Side-chain swaps in a minibinder against a tRNA wybutosine-synthesis domain-containing protein

The site on this target, a tRNA wybutosine-synthesis domain-containing protein from Actinomycetes, posed a problem of mixed chemistry. A binder had to cover a largely helical surface of aliphatic side chains, a tryptophan and a glycine, while accommodating the arginines and other polar groups among them.

Target sequence: MSMATARLMETWAHGQDVAAALGVYVPPTNRLRSIAHLGVRTRDFAYAVNDLTPPAEEFRFELTAPEGDDIWTWGPDDAAQRVTGPAADFCLLVTQRANPADLDLTAVGPDATAWIAIAQVFAGPPGAGRDPKVDA

Starting sequence of the 75-residue binder: NFKDLSIEELLKKFKKSIGKLIEELPSEEDKKIMRKSKKEVSKIIKKDGDYSKEDIKNFAKIMNNNIEELLEKLQ

Computed backbone of the complex, before any changes:
């Protein structure tokens, strides 16, 4: 991954912080595919940051594109460990900009379920991102 | 704790992040776009908490039109 790509994703994440604080919805677009793909490709980074061994099983990712009817897929069709849901939510998860409890992501299998709690693409402290929202 | 940052502090972090991004972009055209974005964020910061609907719209344009467009280019 190039340094430009890493900086851009970091800038996108900081922008999400501003949007959340302003109470502004920035509609996601299919241009988020690169962030989603980075989250998939860096599955094992989250384990390393937490001093854990990554699972031997590959995960299946099936992420609904923000625009149109496409589903973005990675990993084996027959994987027992699976992550599904909106790609925009997945981008927030892997950049630690939202708590998994506030997202419409579904995990199947114990390893995929545990991974959602620790997913991160950036170097830095581990964690579940933001605190879960309470009724506003 | 990150969740206690003011909107002004978050905008300043966003602006700083754009500055770092500009240094890494391979295209002068993309650098120009992001320099303009950085200036627009500075104008919003100078509102000192008095953010209009137009300020919010301009921020959303930076996110949607400039940052996300670059995501597509750098794939």
């Amino acid at each position: 991954m190039s340094m430009a790509t890493a900086r851009l994703m970091e800038t996108w994440a900081h922008g999400q912080d501003v949007a959340a604080a302003l109470g502004v919805y920035v509609p996601p677009t299919n241009r988020l595919r690169s962030i989603a793909h980075l989250g998939v490709r860096t599955r094992d980074f989250a384990y390393a940051v937490n001093d854990l061994t990554p699972p031997a099983e590959e995960f299946r990712f099936e992420l609904t594109a923000p625009e149109g009817d496409d589903i973005w897929t990675w990993g084996p069709d027959d994987a027992a460990q699976r992550v599904t849901g909106p790609a925009a939510d997945f981008c927030l998860l892997v950049t630690q900009r939202a708590n998994p409890a506030d997202l419409d992501l579904t995990a199947v299998g114990p390893d995929a379920t545990a991974w959602i709690a620790i997913a991160q693409v950036f170097a830095g402290p581990p964690g579940a991102g933001r605190d879960p929202k309470v009724d506003a | 704790n990150f969740k206690d940052l003011s909107i002004e502090e978050l905008l300043k972090k966003f602006k700083k992040s754009i500055g770092k991004l500009i240094e890494e972009l391979p295209s002068e055209e993309d650098k120009k776009i992001m320099r303009k974005s950085k200036k627009e964020v500075s104008k919003i910061i100078k509102k000192d908490g008095d953010y209009s609907k137009e300020d919010i719209k301009n921020f959303a344009k930076i996110m949607n039109n400039n940052i996300e467009e670059l995501l597509e280019k750098l794939q």

Every statement about binding came from a prediction, and all structures were likewise computed rather than measured.

In the starting model, binder helix 1 ran along the target from M3 to L22, while binder helix 3 reached target L8, W12, V24, V26 and R31. In each round, a script made one or two swaps in the parent sequence, meaning the best binder so far.

Round 1. The predicted binding outlook for K3V/I56Y was neutral, and the parent sequence was kept. Valine gave up the salt bridge from binder K3 to target D131, while tyrosine in helix 3 added target L22 to the existing contact with V24. The loss and gain may have cancelled, or both may have mattered little.

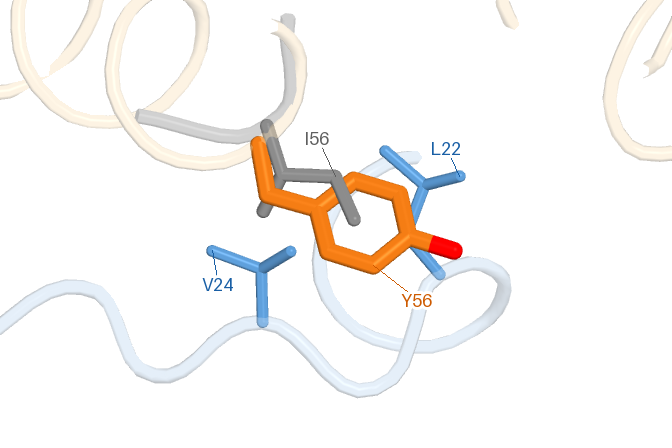
I56Y beside target L22 and V24, with the old side chain in gray, the new one in orange and target residues in blue. Throughout, dashed lines are the polar contacts of just the one model drawn; a bond that most other predictions lack is treated as absent in the text.

Round 2. For I18R, predicted binding deteriorated sharply, and the swap was discarded. Binder I18 in helix 1 had only grazed target T11, yet the arginine variant could not be placed reliably on the target. A charge at this position may have disrupted the binder's own hydrophobic packing.

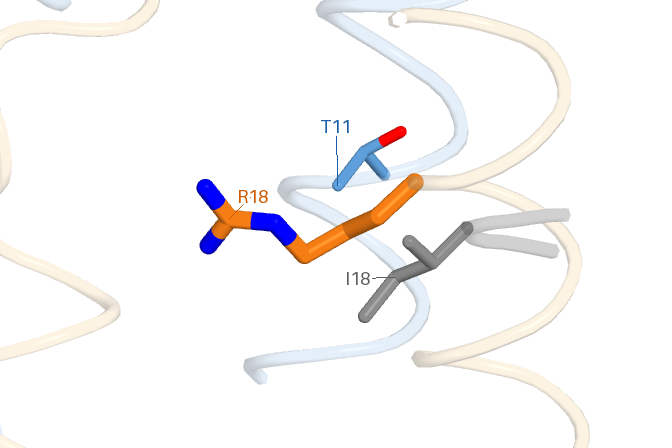
I18R with target T11.

Round 3. F59Y/E69I was predicted to bind about as strongly as the parent sequence and was not retained. In helix 3, binder F59 had rested against target G15, V18 and A19, whereas tyrosine found no stable partner. Position 69 stayed at the fringe of target R31. The contacts did not explain why the lost packing cost so little.

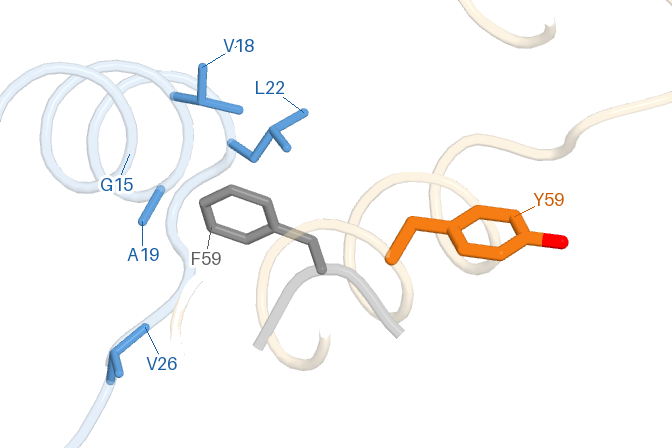
F59Y with target G15, V18, A19, L22 and V26.

Round 4. The computed outlook for E24A/E68Y was positive, and this variant became the parent sequence. Alanine in helix 1 kept target M3 and R7 but left A4. Tyrosine in helix 3 lost the glutamate's hydrogen bond to target T29, preserved the one to W12, and now also packed against that tryptophan. Aromatic packing may have helped, although neither swap was tested alone.

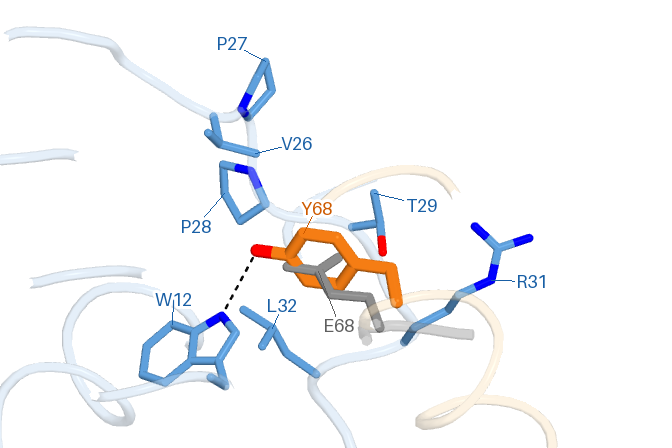
E68Y with target W12, V26, T29, R31 and L32.

Round 5. With F14L/I56M, modelled binding persisted essentially unchanged, so neither swap was kept. Leucine in helix 1 covered target T11, H14, G15 and V18 as phenylalanine had, suggesting that this patch did not require a ring. Methionine held target V24 but lost L22.

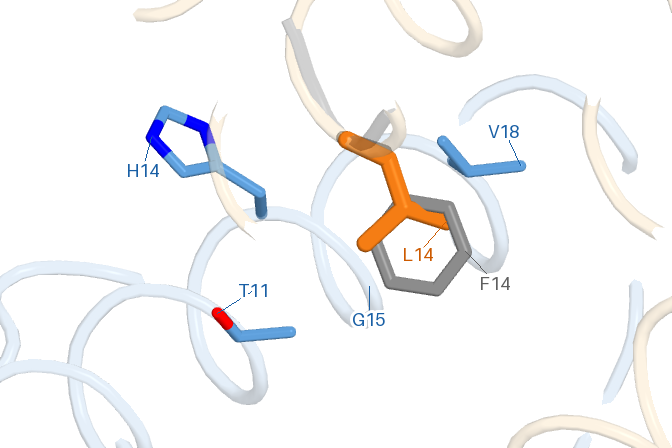
F14L with target T11, H14, G15 and V18.

Round 6. N64F was predicted to bind more strongly than the parent sequence and was carried forward. The asparagine in helix 3 had merely brushed target V26 and P27, whereas phenylalanine lay against target W12, G15, Q16, A19 and V26. Binder F59 meanwhile withdrew from target G15 and A19. Glycine leaves a hollow on a helix surface, and filling it with a hydrophobic group from position 64 plausibly produced the gain.

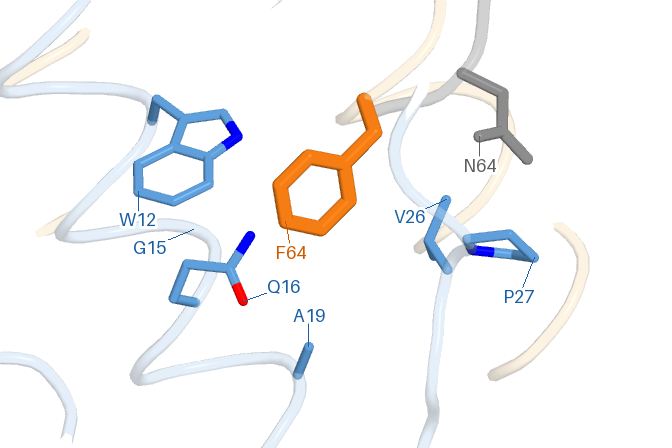
N64F with target W12, G15, Q16, A19, V26 and P27.

Round 7. The predicted outlook for F14L/M63L was positive, and both swaps entered the parent sequence. Binder L14 kept target H14, G15 and V18 but lost T11, while L63 in helix 3 only skimmed target G15, where methionine had packed. Binder K53 and K57 gained target V24. The helices may have settled more favorably, but the local contacts offered no clear explanation, and neither swap could be credited alone.

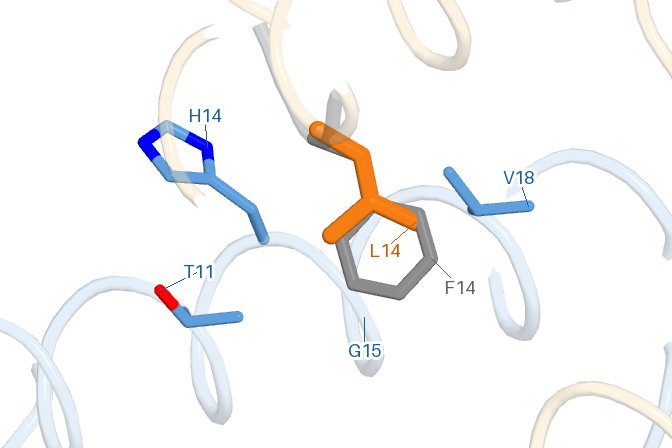
F14L with target T11, H14, G15 and V18.

Round 8. For F2Y/K13A, binding was expected to remain about the same, and the parent sequence stood. In the binder's N-terminal loop, the ring at position 2 moved from target D17 to R130, apparently an even trade. Position 13 in helix 1 made only marginal contact with target H14 as either residue.

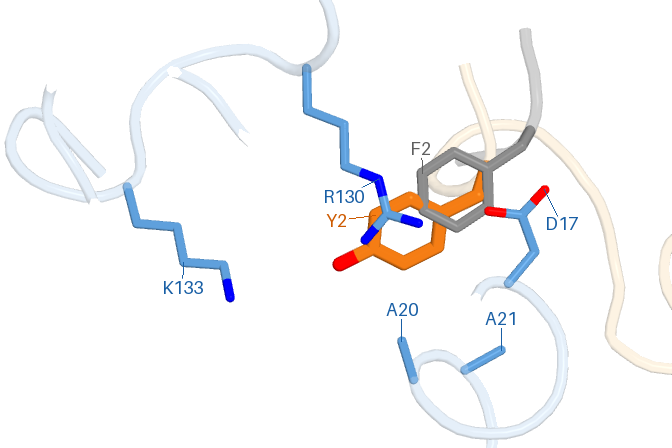
F2Y with target D17, A20, A21, R130 and K133.

Round 9. L21M/I67W was predicted to bind far more weakly than the parent sequence and was rejected. Methionine in helix 1 retained target R7, L8 and T11. Tryptophan in helix 3 added target G15 to L8, T11 and W12, but binder K53 and K57 lost target V24. The bulky indole may have wedged helix 3 out of position, although a cost from methionine could not be excluded.

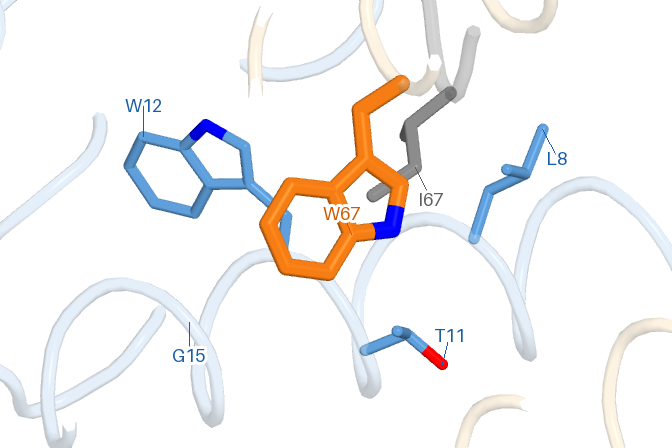
I67W with target L8, T11, W12 and G15.

Round 10. The modelled outlook for K20Y was neutral, and the swap was set aside. Tyrosine in helix 1 kept the lysine's packing against target R7 while removing a close approach of positive charges. That repulsion was presumably mild, perhaps because solvent screened it.

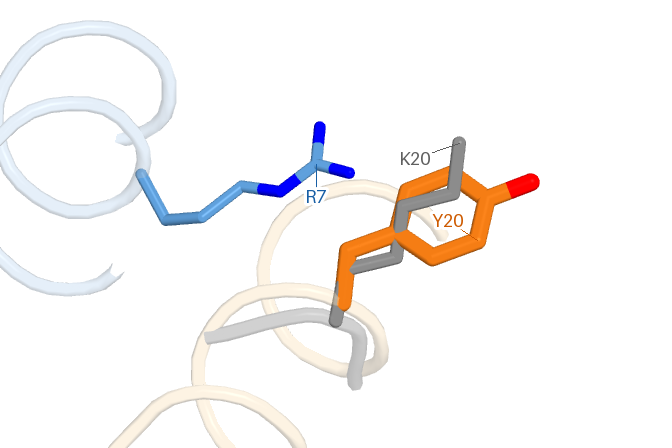
K20Y with target R7.

Round 11. For K53Y, predicted binding held steady, and lysine was retained. Tyrosine in helix 3 stayed against target V24 and added a hydrogen bond to the backbone of target Y25. Such a bond may only have replaced one to water, bringing little net benefit.

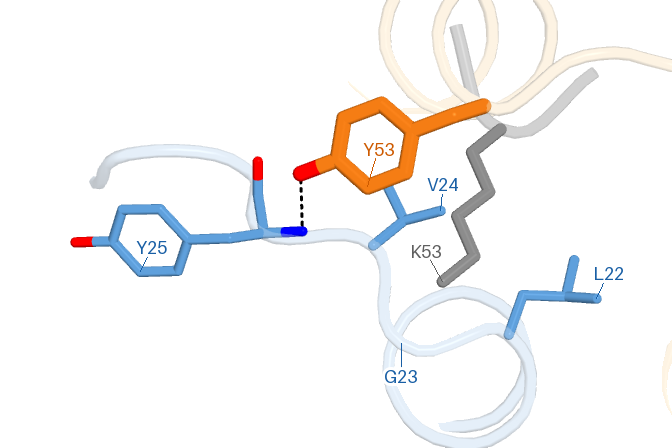
K53Y with target L22, G23, V24 and Y25.

Round 12. F64I was computed to bind about as strongly as the parent sequence, which kept its phenylalanine. Isoleucine maintained contact with target G15 and V26 but no longer reached W12 or Q16. Together with round 6, this suggested that hydrophobic coverage of the glycine and valine mattered more than aromaticity.

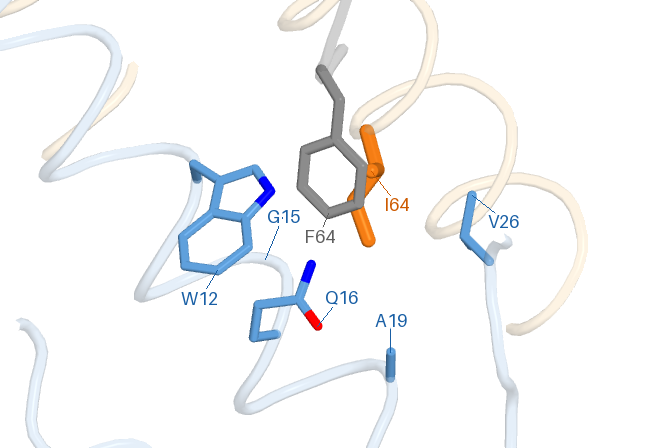
F64I with target W12, G15, Q16, A19 and V26.

Round 13. The predicted outlook for F2I was neutral, and the parent sequence was unchanged. Isoleucine in the binder's N-terminal loop leaned on target D17 as phenylalanine had. Neither side chain could pair with that carboxylate, which may have made them interchangeable.

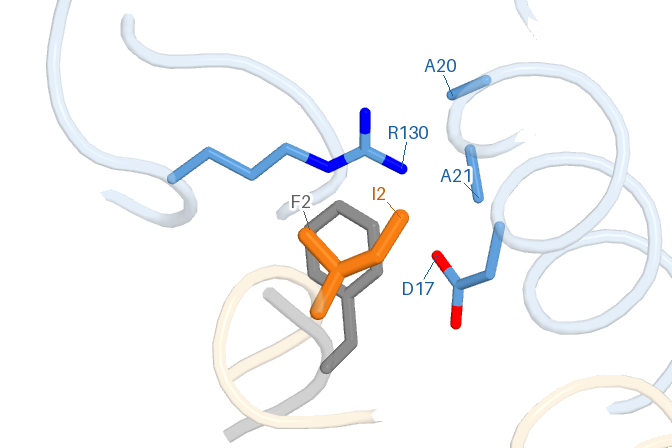
F2I with target D17, A20, A21 and R130.

Round 14. With F2L/L25F, computed binding stayed about level, and the pair was dropped. Leucine at position 2 let go of target D17. Phenylalanine in the loop after helix 1 settled on target A4 and L8, where leucine had scarcely reached A4, while binder A24 lost target M3. These peripheral contacts seemed either to balance or to carry little weight.

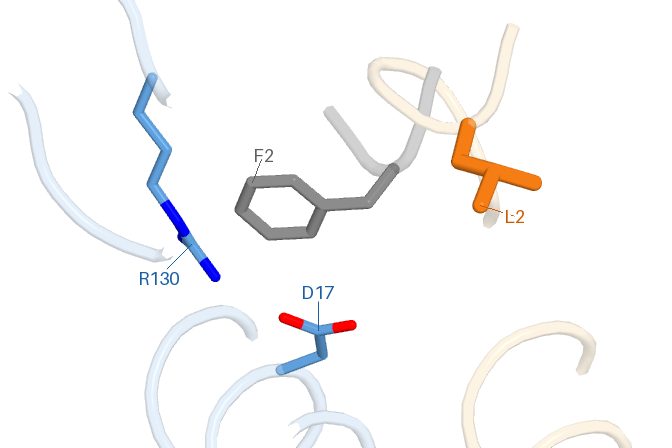
F2L with target D17 and R130.

Round 15. N65L/E69P was predicted to bind much more weakly than the parent sequence and was discarded. Both original residues in helix 3 had lightly touched target R31; leucine lost that contact, while proline packed against the arginine. The binder shifted, and its K53, I56 and K57 all left target V24. Proline lacks the backbone amide hydrogen that a helix needs, so distortion was a plausible cause, though the swaps were not separated.

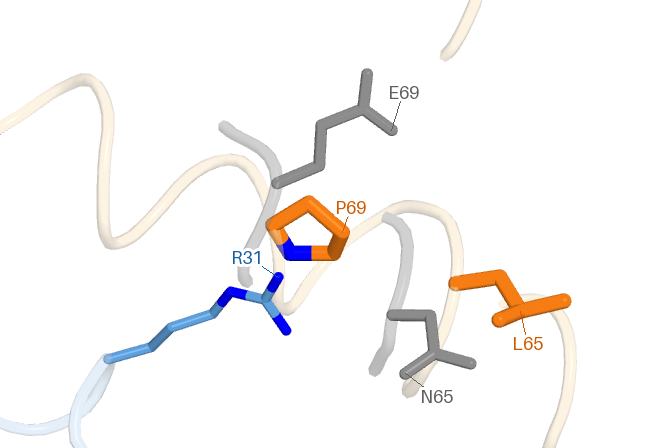
E69P and N65L with target R31, the old binder laid onto the new pose.

Round 16. The computed outlook for I67V/Y68E was neutral, and neither swap was adopted. In helix 3, valine kept target L8 and W12 but lost T11. Glutamate preserved the hydrogen bond to target W12 and packing with W12, R31 and I35, losing L32, while binder N65 gained a hydrogen bond to target R31. Tyrosine thus appeared dispensable in this background, a further reason not to credit it alone for round 4.

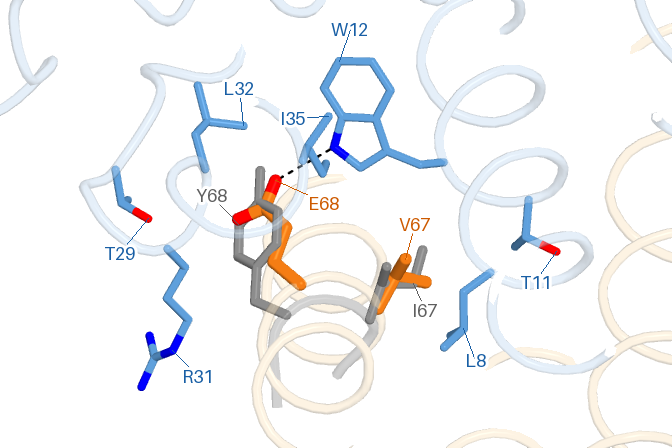
Y68E and I67V with target L8, T11, W12, T29, R31, L32 and I35.

Round 17. For Q75N, binding was predicted to persist much as before, and glutamine stayed. The binder's C-terminal residue exchanged a glancing contact with target S34 for equally faint ones with L38 and R41, consistent with a loosely engaged chain end.

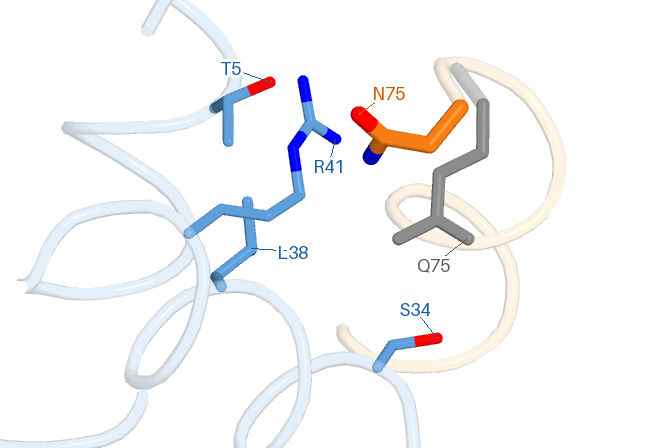
Q75N with target T5, S34, L38 and R41.

Round 18. L14S/L25V was expected to bind about as strongly as the parent sequence and was not carried forward. Serine in helix 1 surrendered most of the packing against target H14, G15 and V18, while loop position 25 still only grazed target A4. New contacts from binder K13 to target H14 and from binder I56 to target V18 may have compensated.

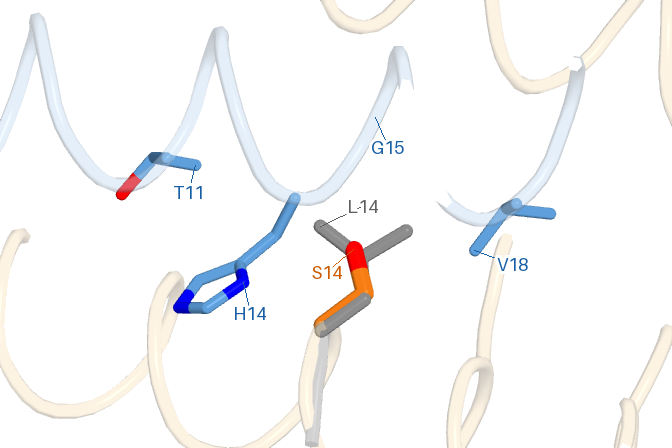
L14S with target T11, H14, G15 and V18.

Round 19. The predicted outlook for L11F/K53L was neutral, leaving the parent sequence in place. Phenylalanine in helix 1 kept target V18, leucine in helix 3 kept target V24, and both gained target L22. Binder I56 lost target V24, however, so hydrophobic coverage may simply have been redistributed.

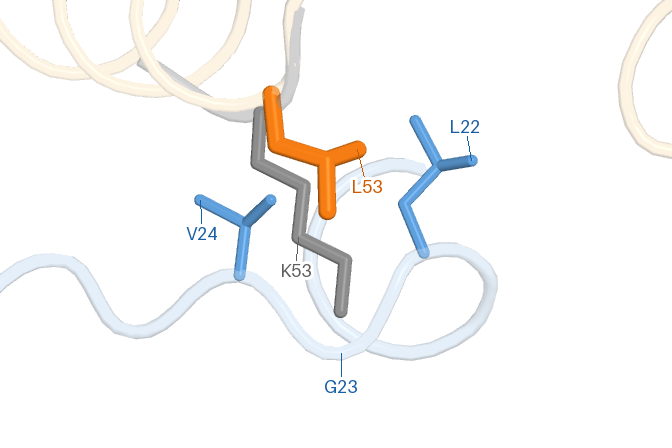
K53L with target L22, G23 and V24.

The best design overall emerged in round 7 and carried F14L/E24A/M63L/N64F/E68Y. It was predicted to bind far better than the starting design, and its interface was modelled with confidence.

Final sequence: NFKDLSIEELLKKLKKSIGKLIEALPSEEDKKIMRKSKKEVSKIIKKDGDYSKEDIKNFAKILFNNIYELLEKLQ

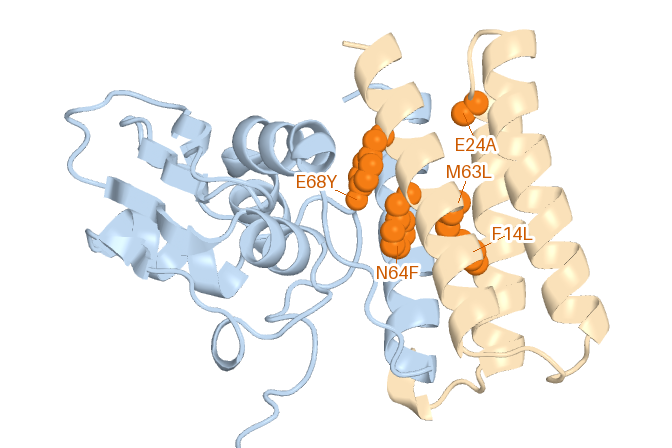
The final complex, with the target in pale blue, the binder in pale orange and side chains that differ from the start as orange spheres.

Taken together, the predictions favored a binder that laid well-fitting hydrophobic side chains along target L8, W12, G15 and V26. The clearest preference was at binder position 64, where phenylalanine surpassed asparagine and isoleucine served about as well. Position 67 suited a modest branched residue, isoleucine or valine, and position 68 suited tyrosine or glutamate, each hydrogen bonding to target W12. Binder L21, L70 and L71 surrounded target L8, while binder S17 hydrogen bonded to target T11 and binder E72 paired with target R31, although none of these was tested individually. Alanine at 24 and leucine at 14 and 63 were favored only within paired swaps, and position 14 also tolerated serine in one pairing.

Changes at binder positions 2, 20, 25, 53 and 75 brought little predicted benefit, even when they added contacts. The changes to avoid were arginine at position 18 and, with the caveat that each came with a second swap, tryptophan at 67 and proline at 69 within helix 3.